Interviewer: The target is hydrogenase maturation factor HypC: MCLAIPAEVTKLLPDEMAIVSIDGVSKEISVALIEDLAVGDYVIIHVGYALTKIDPEEARRTLELLRELSTEGQGAAS

The starting design is an antibody Fv: VH: EVQLVQSGAEVKKPGSSVKVSCKASGGTFRGVLVSWVRQAPGQGLEWMGGIFADIGLINYAQKFQGRVTITADESTSTAYMELSSLRSEDTAVYYCARASLGEKLFALDSWGQGTLVTVSS VL: NFMLTQPHSVSESPGKTVTISCTRSSGSIISKNLYWYQQRPGSAPTTVIYRGDNRPSGVPDRFSGSIDSSSNSASLTISGLKTEDEADYYCQSIDSSHLAFVFGGGTKLTVL

Structure prediction before any mutation:
Amino acid sequence: MCLAIPAEVTKLLPDEMAIVSIDGVSKEISVALIEDLAVGDYVIIHVGYALTKIDPEEARRTLELLRELSTEGQGAAS
Amino acid sequence: EVQLVQSGAEVKKPGSSVKVSCKASGGTFRGVLVSWVRQAPGQGLEWMGGIFADIGLINYAQKFQGRVTITADESTSTAYMELSSLRSEDTAVYYCARASLGEKLFALDSWGQGTLVTVSS
Amino acid sequence: NFMLTQPHSVSESPGKTVTISCTRSSGSIISKNLYWYQQRPGSAPTTVIYRGDNRPSGVPDRFSGSIDSSSNSASLTISGLKTEDEADYYCQSIDSSHLAFVFGGGTKLTVL
């Protein structure tokens, strides 16, 4: 099972693309599904697509949970 | 070609629940949204909710929040929709429909045959 | 949350052109989130337009989609009408803040 990964939009690109940051690691993804996306928004990403915008506080809680799973030596999602 | 095969028609009493299955063949659930859409007799299409089974992401239409439960079993490539507290106005054909992330994005390009659910006293 | 409004019915003669509108109630209509489906009686819907103006393989080029920002609406245009085009047509969009699908109310096309 893969986990839904929250990411922060750091740069909007042409052709319905954006750069996002996942815990400091940048990745280029498609934002073709999202309307009214802005730098600083948080999104759920999956298979190279942003699926939906999410609340920043919810995103932070999810990222904190994912960090806790990684520090316990458990397999990370994805 | 992915095919979606749904469970058979059901007749239910008011106040009961129904669970409709939707089995996919010829594909995987990776990056696949399975949506549930219903259509009352002579009426339009109404989205109920959807699931990305591979990441456990589920969304429900506000109208059905609290009455609908959508699940999936990746090992059998089967999605399920359960609607509780049935009323006569829930009589409809229930479709599952599939969208894969890709060029068409969220186009619902594969539909099951539909499952007639009749709610009558 | 927004609604998509379509006319209940339209009719036109074979060989002519018909346009079916789809108006979004709030927020801007965006082609990348706009889809059209055809549903013949007794059948599941099929996609005729995706992402505003794209046709899937097998859909005749007499079907076309467009967006009019000034009226906040999309249109499905069918030229060279054939009797086989008689069906119900639905527009659909996505409320991306909730990852929710929104269908228009549907339009019955009669070819007389």

How does it sit?

Designer: Every structure and binding outcome here is computed, with nothing measured. Numbering runs sequentially along each chain. Binder residues carry VH or VL, and the rest are HypC's.

VH F52, VH D54 and VH I55 gather around H46, while CDR-H3 lays hydrophobic side chains against A32, L33, Y49 and L51. VL R24 and VL R51 form salt bridges with E35 and E16 respectively, and VL S96 hydrogen-bonds to E35's backbone and to T52.

Interviewer: The first round is VL K32->R, in CDR-L1. The lysine touches A32 and hydrogen-bonds to the backbones of V31 and I34. Would the Fv bind better or worse?

Designer: Neither, it is predicted to be similar, so the start remains the current lead. Arginine forms a salt bridge with E16 and bonds to the backbones of A32 and I34, perhaps an even trade.

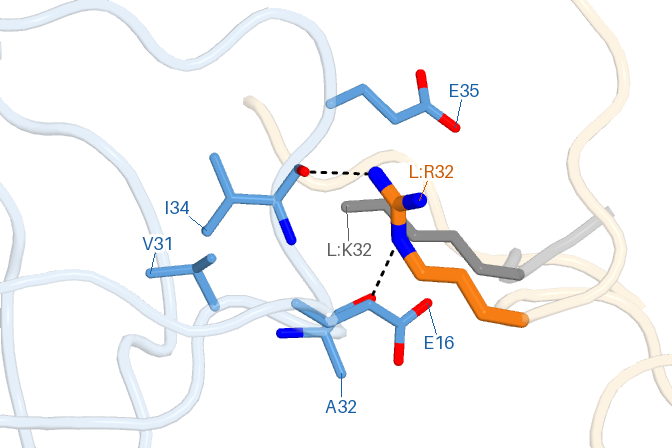
VL K32->R near E16, V31, A32 and I34, with the old side chain gray, the new one orange and target residues blue. These views use one predicted model apiece and draw its polar contacts as dashes; a bond that most other predictions lack is treated as absent in the text.

Interviewer: VH F106, in CDR-H3, rests against L33. Does VH F106->L push affinity up or down?

Designer: Up, by prediction, and this becomes the current lead. Leucine still meets L33, while VL K32 loses its bond to V31. The smaller side chain may fit more easily, but the contacts don't explain the gain.

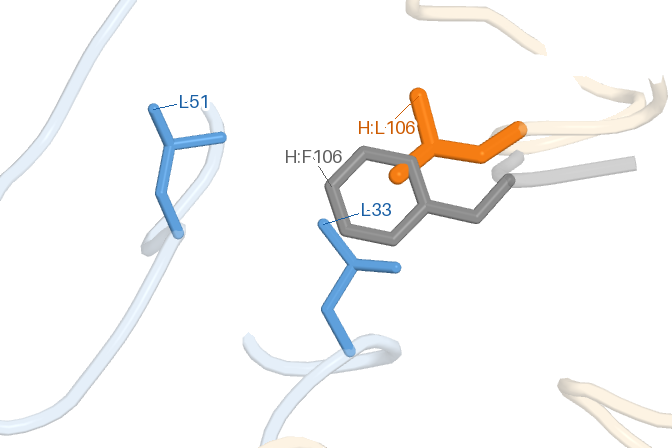
VH F106->L beside target L33 and L51.

Interviewer: VH I55, in CDR-H2, nestles against C2, L3, A4 and H46. Tighter or looser binding after VH I55->L?

Designer: Looser, as modelled. Leucine touches the same residues, so I can only infer that isoleucine's particular shape suits this spot.

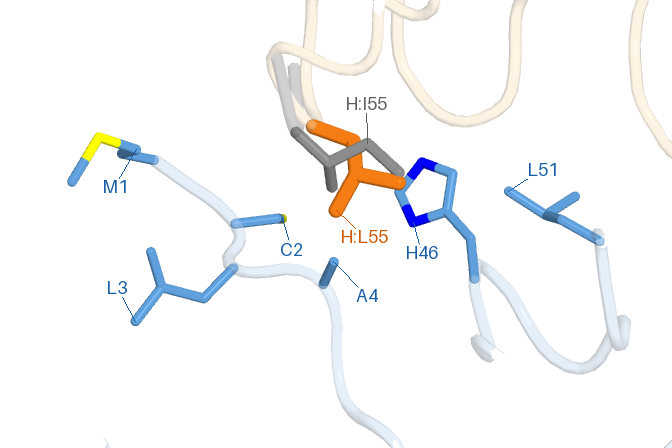
VH I55->L among target C2, L3, A4 and H46.

Interviewer: VH G31, in CDR-H1, only grazes H46 and V47. Should VH G31->N bind worse than the current lead?

Designer: Yes, it is predicted to be worse. Asparagine hydrogen-bonds to H46 and leans on V47, but VH R30 loses its packing against V47, as does VH D54 against H46. It may be displacing useful neighbours.

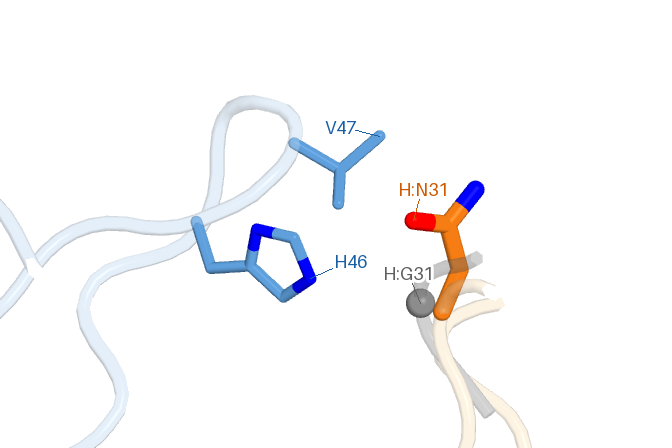
VH G31->N beside target H46 and V47.

Interviewer: In the current lead, VH L101 of CDR-H3 contacts V47, Y49 and L51. Would binding be better or worse after VH L101->F?

Designer: Worse, the prediction says. Phenylalanine keeps those partners and VL K32 regains its V31 bond, but VH R30 and VH D54 again lose their packing. The ring probably crowds this patch.

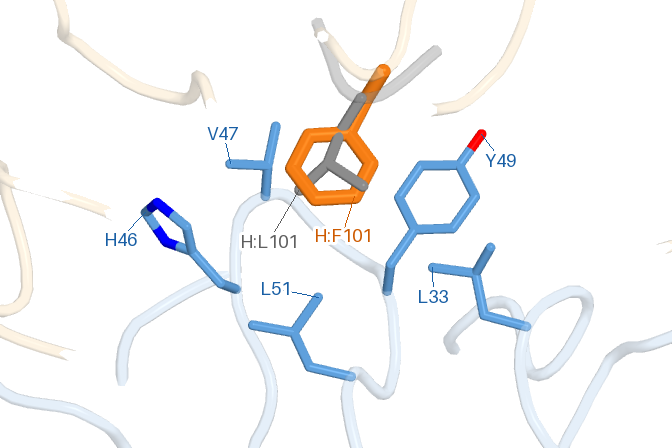
VH L101->F with target V47, Y49 and L51.

Interviewer: Back to the isoleucine between H46 and HypC's N-terminus. Does VH I55->W move affinity up or down?

Designer: Far down, as computed. No reliable bound arrangement emerges, so I can't describe new contacts. Tryptophan is plausibly too large for the space.

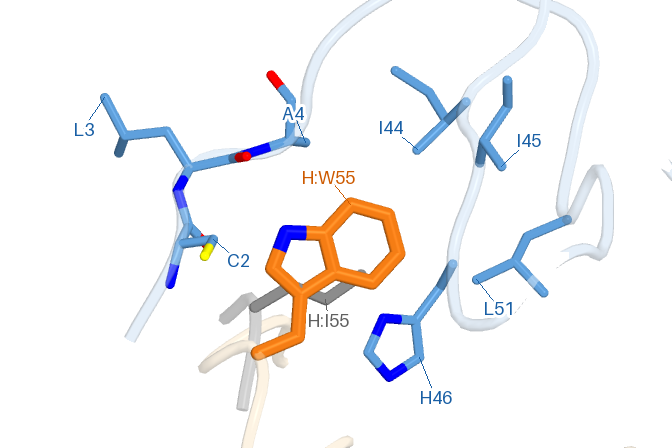
VH I55->W with target C2, L3, A4 and H46.

Interviewer: With VH F106->L in place, VL K32 lies against A32 and E16, forming a salt bridge with the latter. Tighter or looser after VL K32->R now?

Designer: Tighter in the prediction, so it joins the current lead. Arginine keeps those contacts and adds hydrogen bonds to the backbones of A32 and I34. Earlier it traded away a lysine backbone bond. Here it only adds, which may explain the different result.

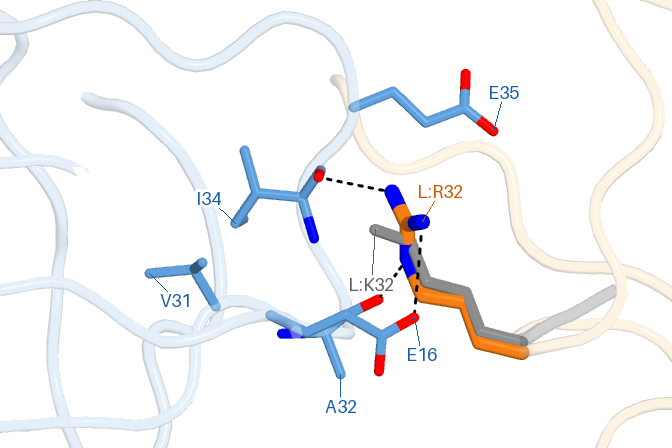
VL K32->R near target E16, A32 and I34.

Interviewer: VH D54, in CDR-H2, sits against H46 and hydrogen-bonds to it. Should we expect VH D54->Y to bind worse than the current lead?

Designer: Yes, far worse by prediction, and its placement on HypC is uncertain. A bulky ring probably cannot reproduce the short carboxylate's bond to the histidine.

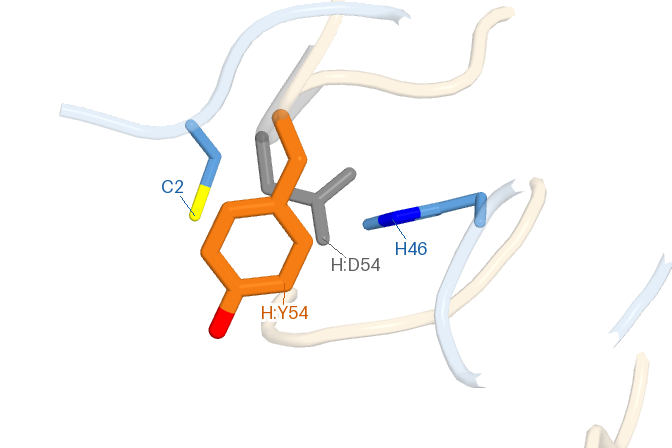
VH D54->Y laid onto the earlier design's pose, with target C2 and H46.

Interviewer: VL S96, in CDR-L3, touches I34 and bonds to E35's backbone. Better or worse after VL S96->L?

Designer: Worse, as modelled. Leucine contacts L33 and E35 but lacks the hydrogen bond. The salt bridge from VL R24 to E35 and the bond from VL R32 to I34 also go. New packing of VH L57 on L51 and VH L101 on H46 apparently cannot repay those polar losses.

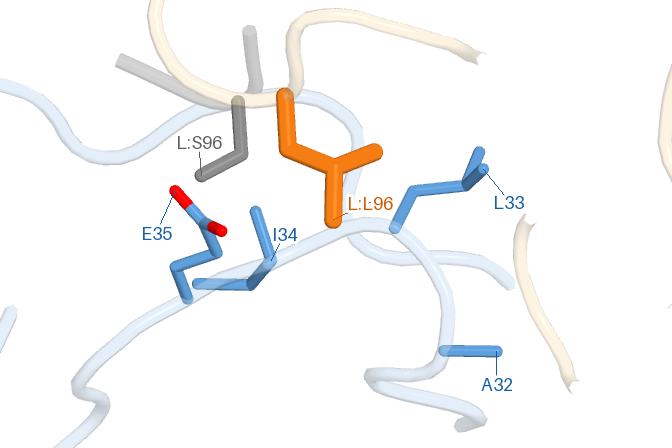
VL S96->L beside target L33, I34 and E35.

Interviewer: VH G102, in CDR-H3, makes a backbone hydrogen bond to Y49. Does VH G102->A send affinity up or down?

Designer: Down, in the prediction. Alanine has no lasting target contact, although VL N33 gains a bond to E35. The methyl group may disfavor a loop shape that glycine allows.

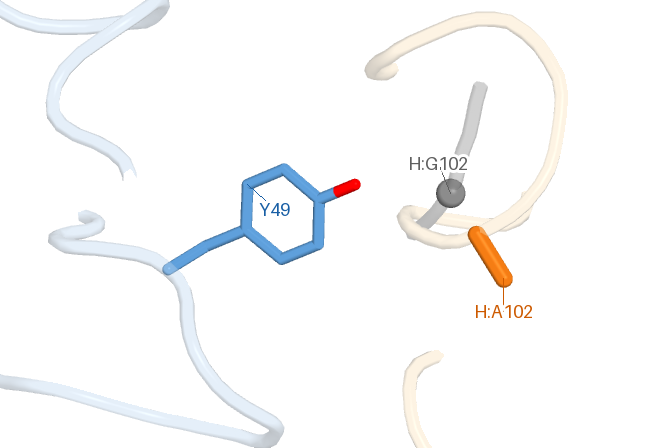
VH G102->A near target Y49.

Interviewer: VH L33, in CDR-H1, makes no consistent contact with HypC. Tighter or looser after VH L33->K?

Designer: Neither, really. Predicted binding is similar, and the current lead stays. Lysine doesn't engage the target either, which may be why it is tolerated. VL L99 picks up L51 and T52 without evident benefit.

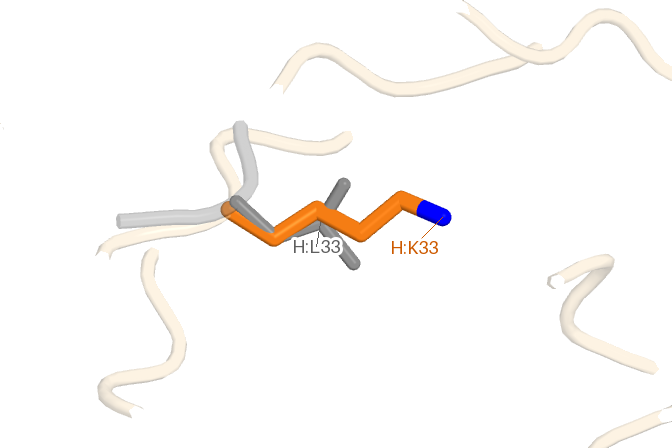
VH L33->K, with no target residue close enough to draw.

Interviewer: VH I55->V shortens the side chain lying against C2, L3, A4 and H46. Should that variant bind worse?

Designer: Yes, it is computed to be worse than the current lead. Valine keeps the same partners, and VH L57 gains contact with L51. Since leucine and tryptophan also fall short, both size and branching seem to matter.

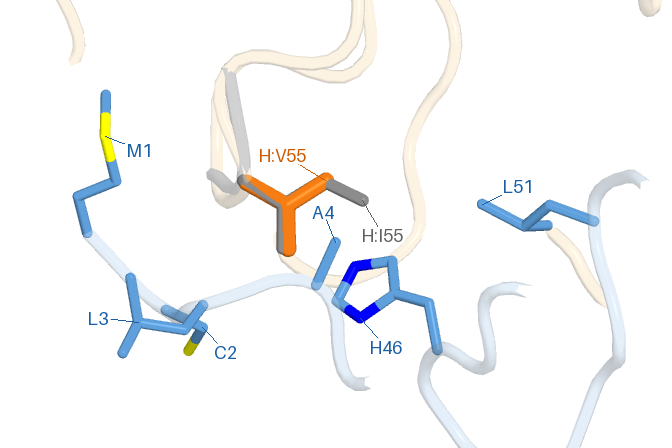
VH I55->V among target C2, L3, A4 and H46.

Interviewer: VL I29, in CDR-L1, has no stable hold on the target. Would the Fv bind better or worse after VL I29->R?

Designer: Better, by prediction, making this the current lead. Arginine only brushes E35, but VL S31 now touches and hydrogen-bonds to that glutamate, and VH L101 reaches H46. Meanwhile VH I55 loses A4, VH G102 its Y49 bond, and VL R32 its packing against E16. Positive charge near E35, or a resettled loop, may account for the gain.

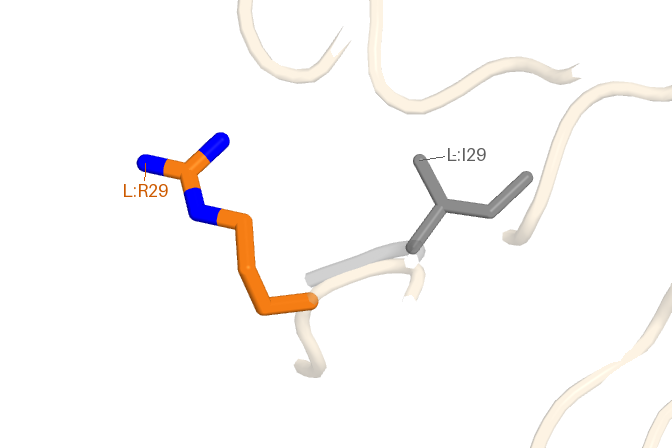
VL I29->R, with the old binder laid onto the new pose and no target residue close enough to draw.

Interviewer: VL H98, in CDR-L3, just skims T52. Does VL H98->Q push affinity up or down?

Designer: Neither direction, the prediction suggests, so histidine stays. Glutamine skims T52 too, and this position probably contributes little with either residue.

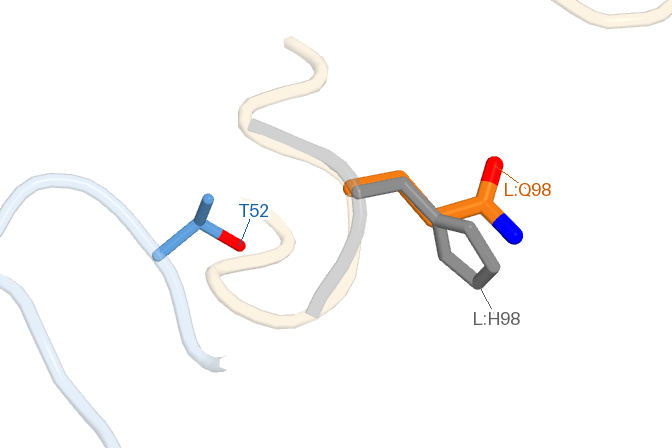
VL H98->Q beside target T52.

Interviewer: VL S96 now touches I34, bonds to E35's backbone and uses its own backbone to bond to T52. Tighter or looser after VL S96->M?

Designer: Much looser, as modelled. Methionine keeps the T52 bond and meets L33 and L51, but gives up I34 and E35. VL S97 loses its backbone bond to T52, while VH I55 gains L3. As with leucine, hydrophobic bulk seems a poor substitute for a small hydroxyl.

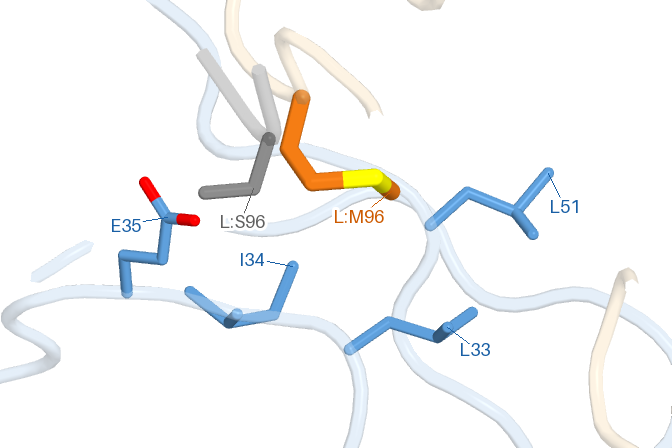
VL S96->M with target L33, I34, E35 and L51.

Interviewer: VH R30, in CDR-H1, leans on V47. Should VH R30->S bind worse than the current lead?

Designer: No, it is expected to bind about the same, and arginine stays. Serine makes no persistent contact, suggesting that this touch on V47 is dispensable.

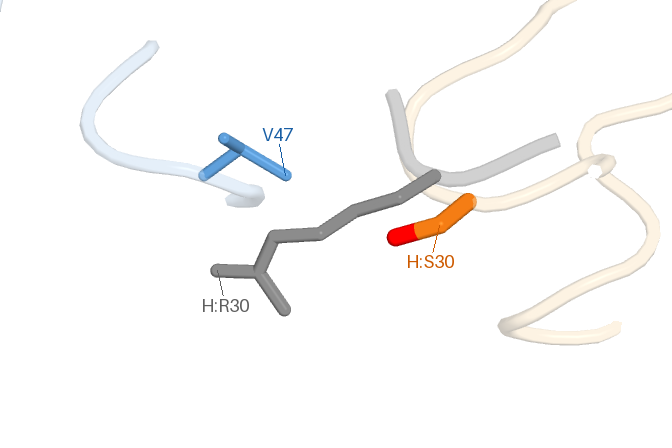
VH R30->S near target V47.

Interviewer: Which design comes out best overall?

Designer: The one with VH F106->L + VL K32->R + VL I29->R. It is predicted to bind far better than the start, with a confidently modelled interface.

Its sequence is: VH: EVQLVQSGAEVKKPGSSVKVSCKASGGTFRGVLVSWVRQAPGQGLEWMGGIFADIGLINYAQKFQGRVTITADESTSTAYMELSSLRSEDTAVYYCARASLGEKLLALDSWGQGTLVTVSS VL: NFMLTQPHSVSESPGKTVTISCTRSSGSRISRNLYWYQQRPGSAPTTVIYRGDNRPSGVPDRFSGSIDSSSNSASLTISGLKTEDEADYYCQSIDSSHLAFVFGGGTKLTVL

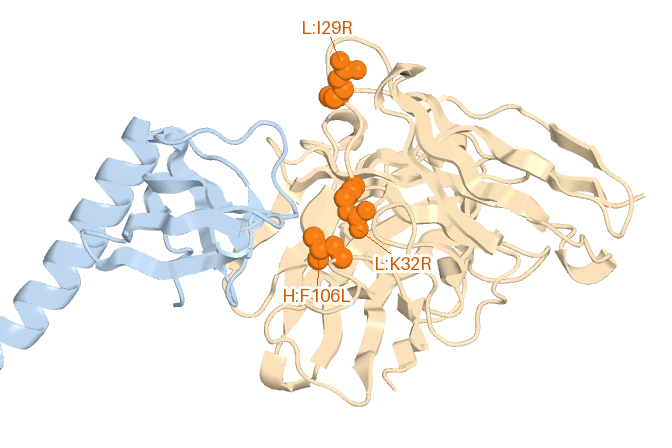
The whole final complex, with HypC pale blue, the binder pale orange and the side chains that differ from the start as orange spheres.

Interviewer: What does HypC want from a binder?

Designer: Around H46, the predictions favor a short hydrogen-bonding aspartate at VH 54 and isoleucine at VH 55, alongside the ring of VH F52. Over the hydrophobic patch of L33, V47, Y49 and L51, they prefer leucine to phenylalanine at VH 101 and VH 106, with VH L105 sharing the packing and glycine kept at VH 102.

Toward acidic E16 and E35, they favor positive charge and hydrogen-bond donors. VL R24 and VL R51 supply the salt bridges, and VL S31 bonds to E35. Arginine at VL 29 helps too, as it does at VL 32 once VH 106 is leucine, though neither holds a steady contact in the final model. VL 96 is best kept a small, polar serine.

The predictions argue most strongly against large aromatics at VH 54 and VH 55 and hydrophobic bulk at VL 96. They also disfavor new contacts that cost the neighbours theirs, as asparagine's appear to at VH 31.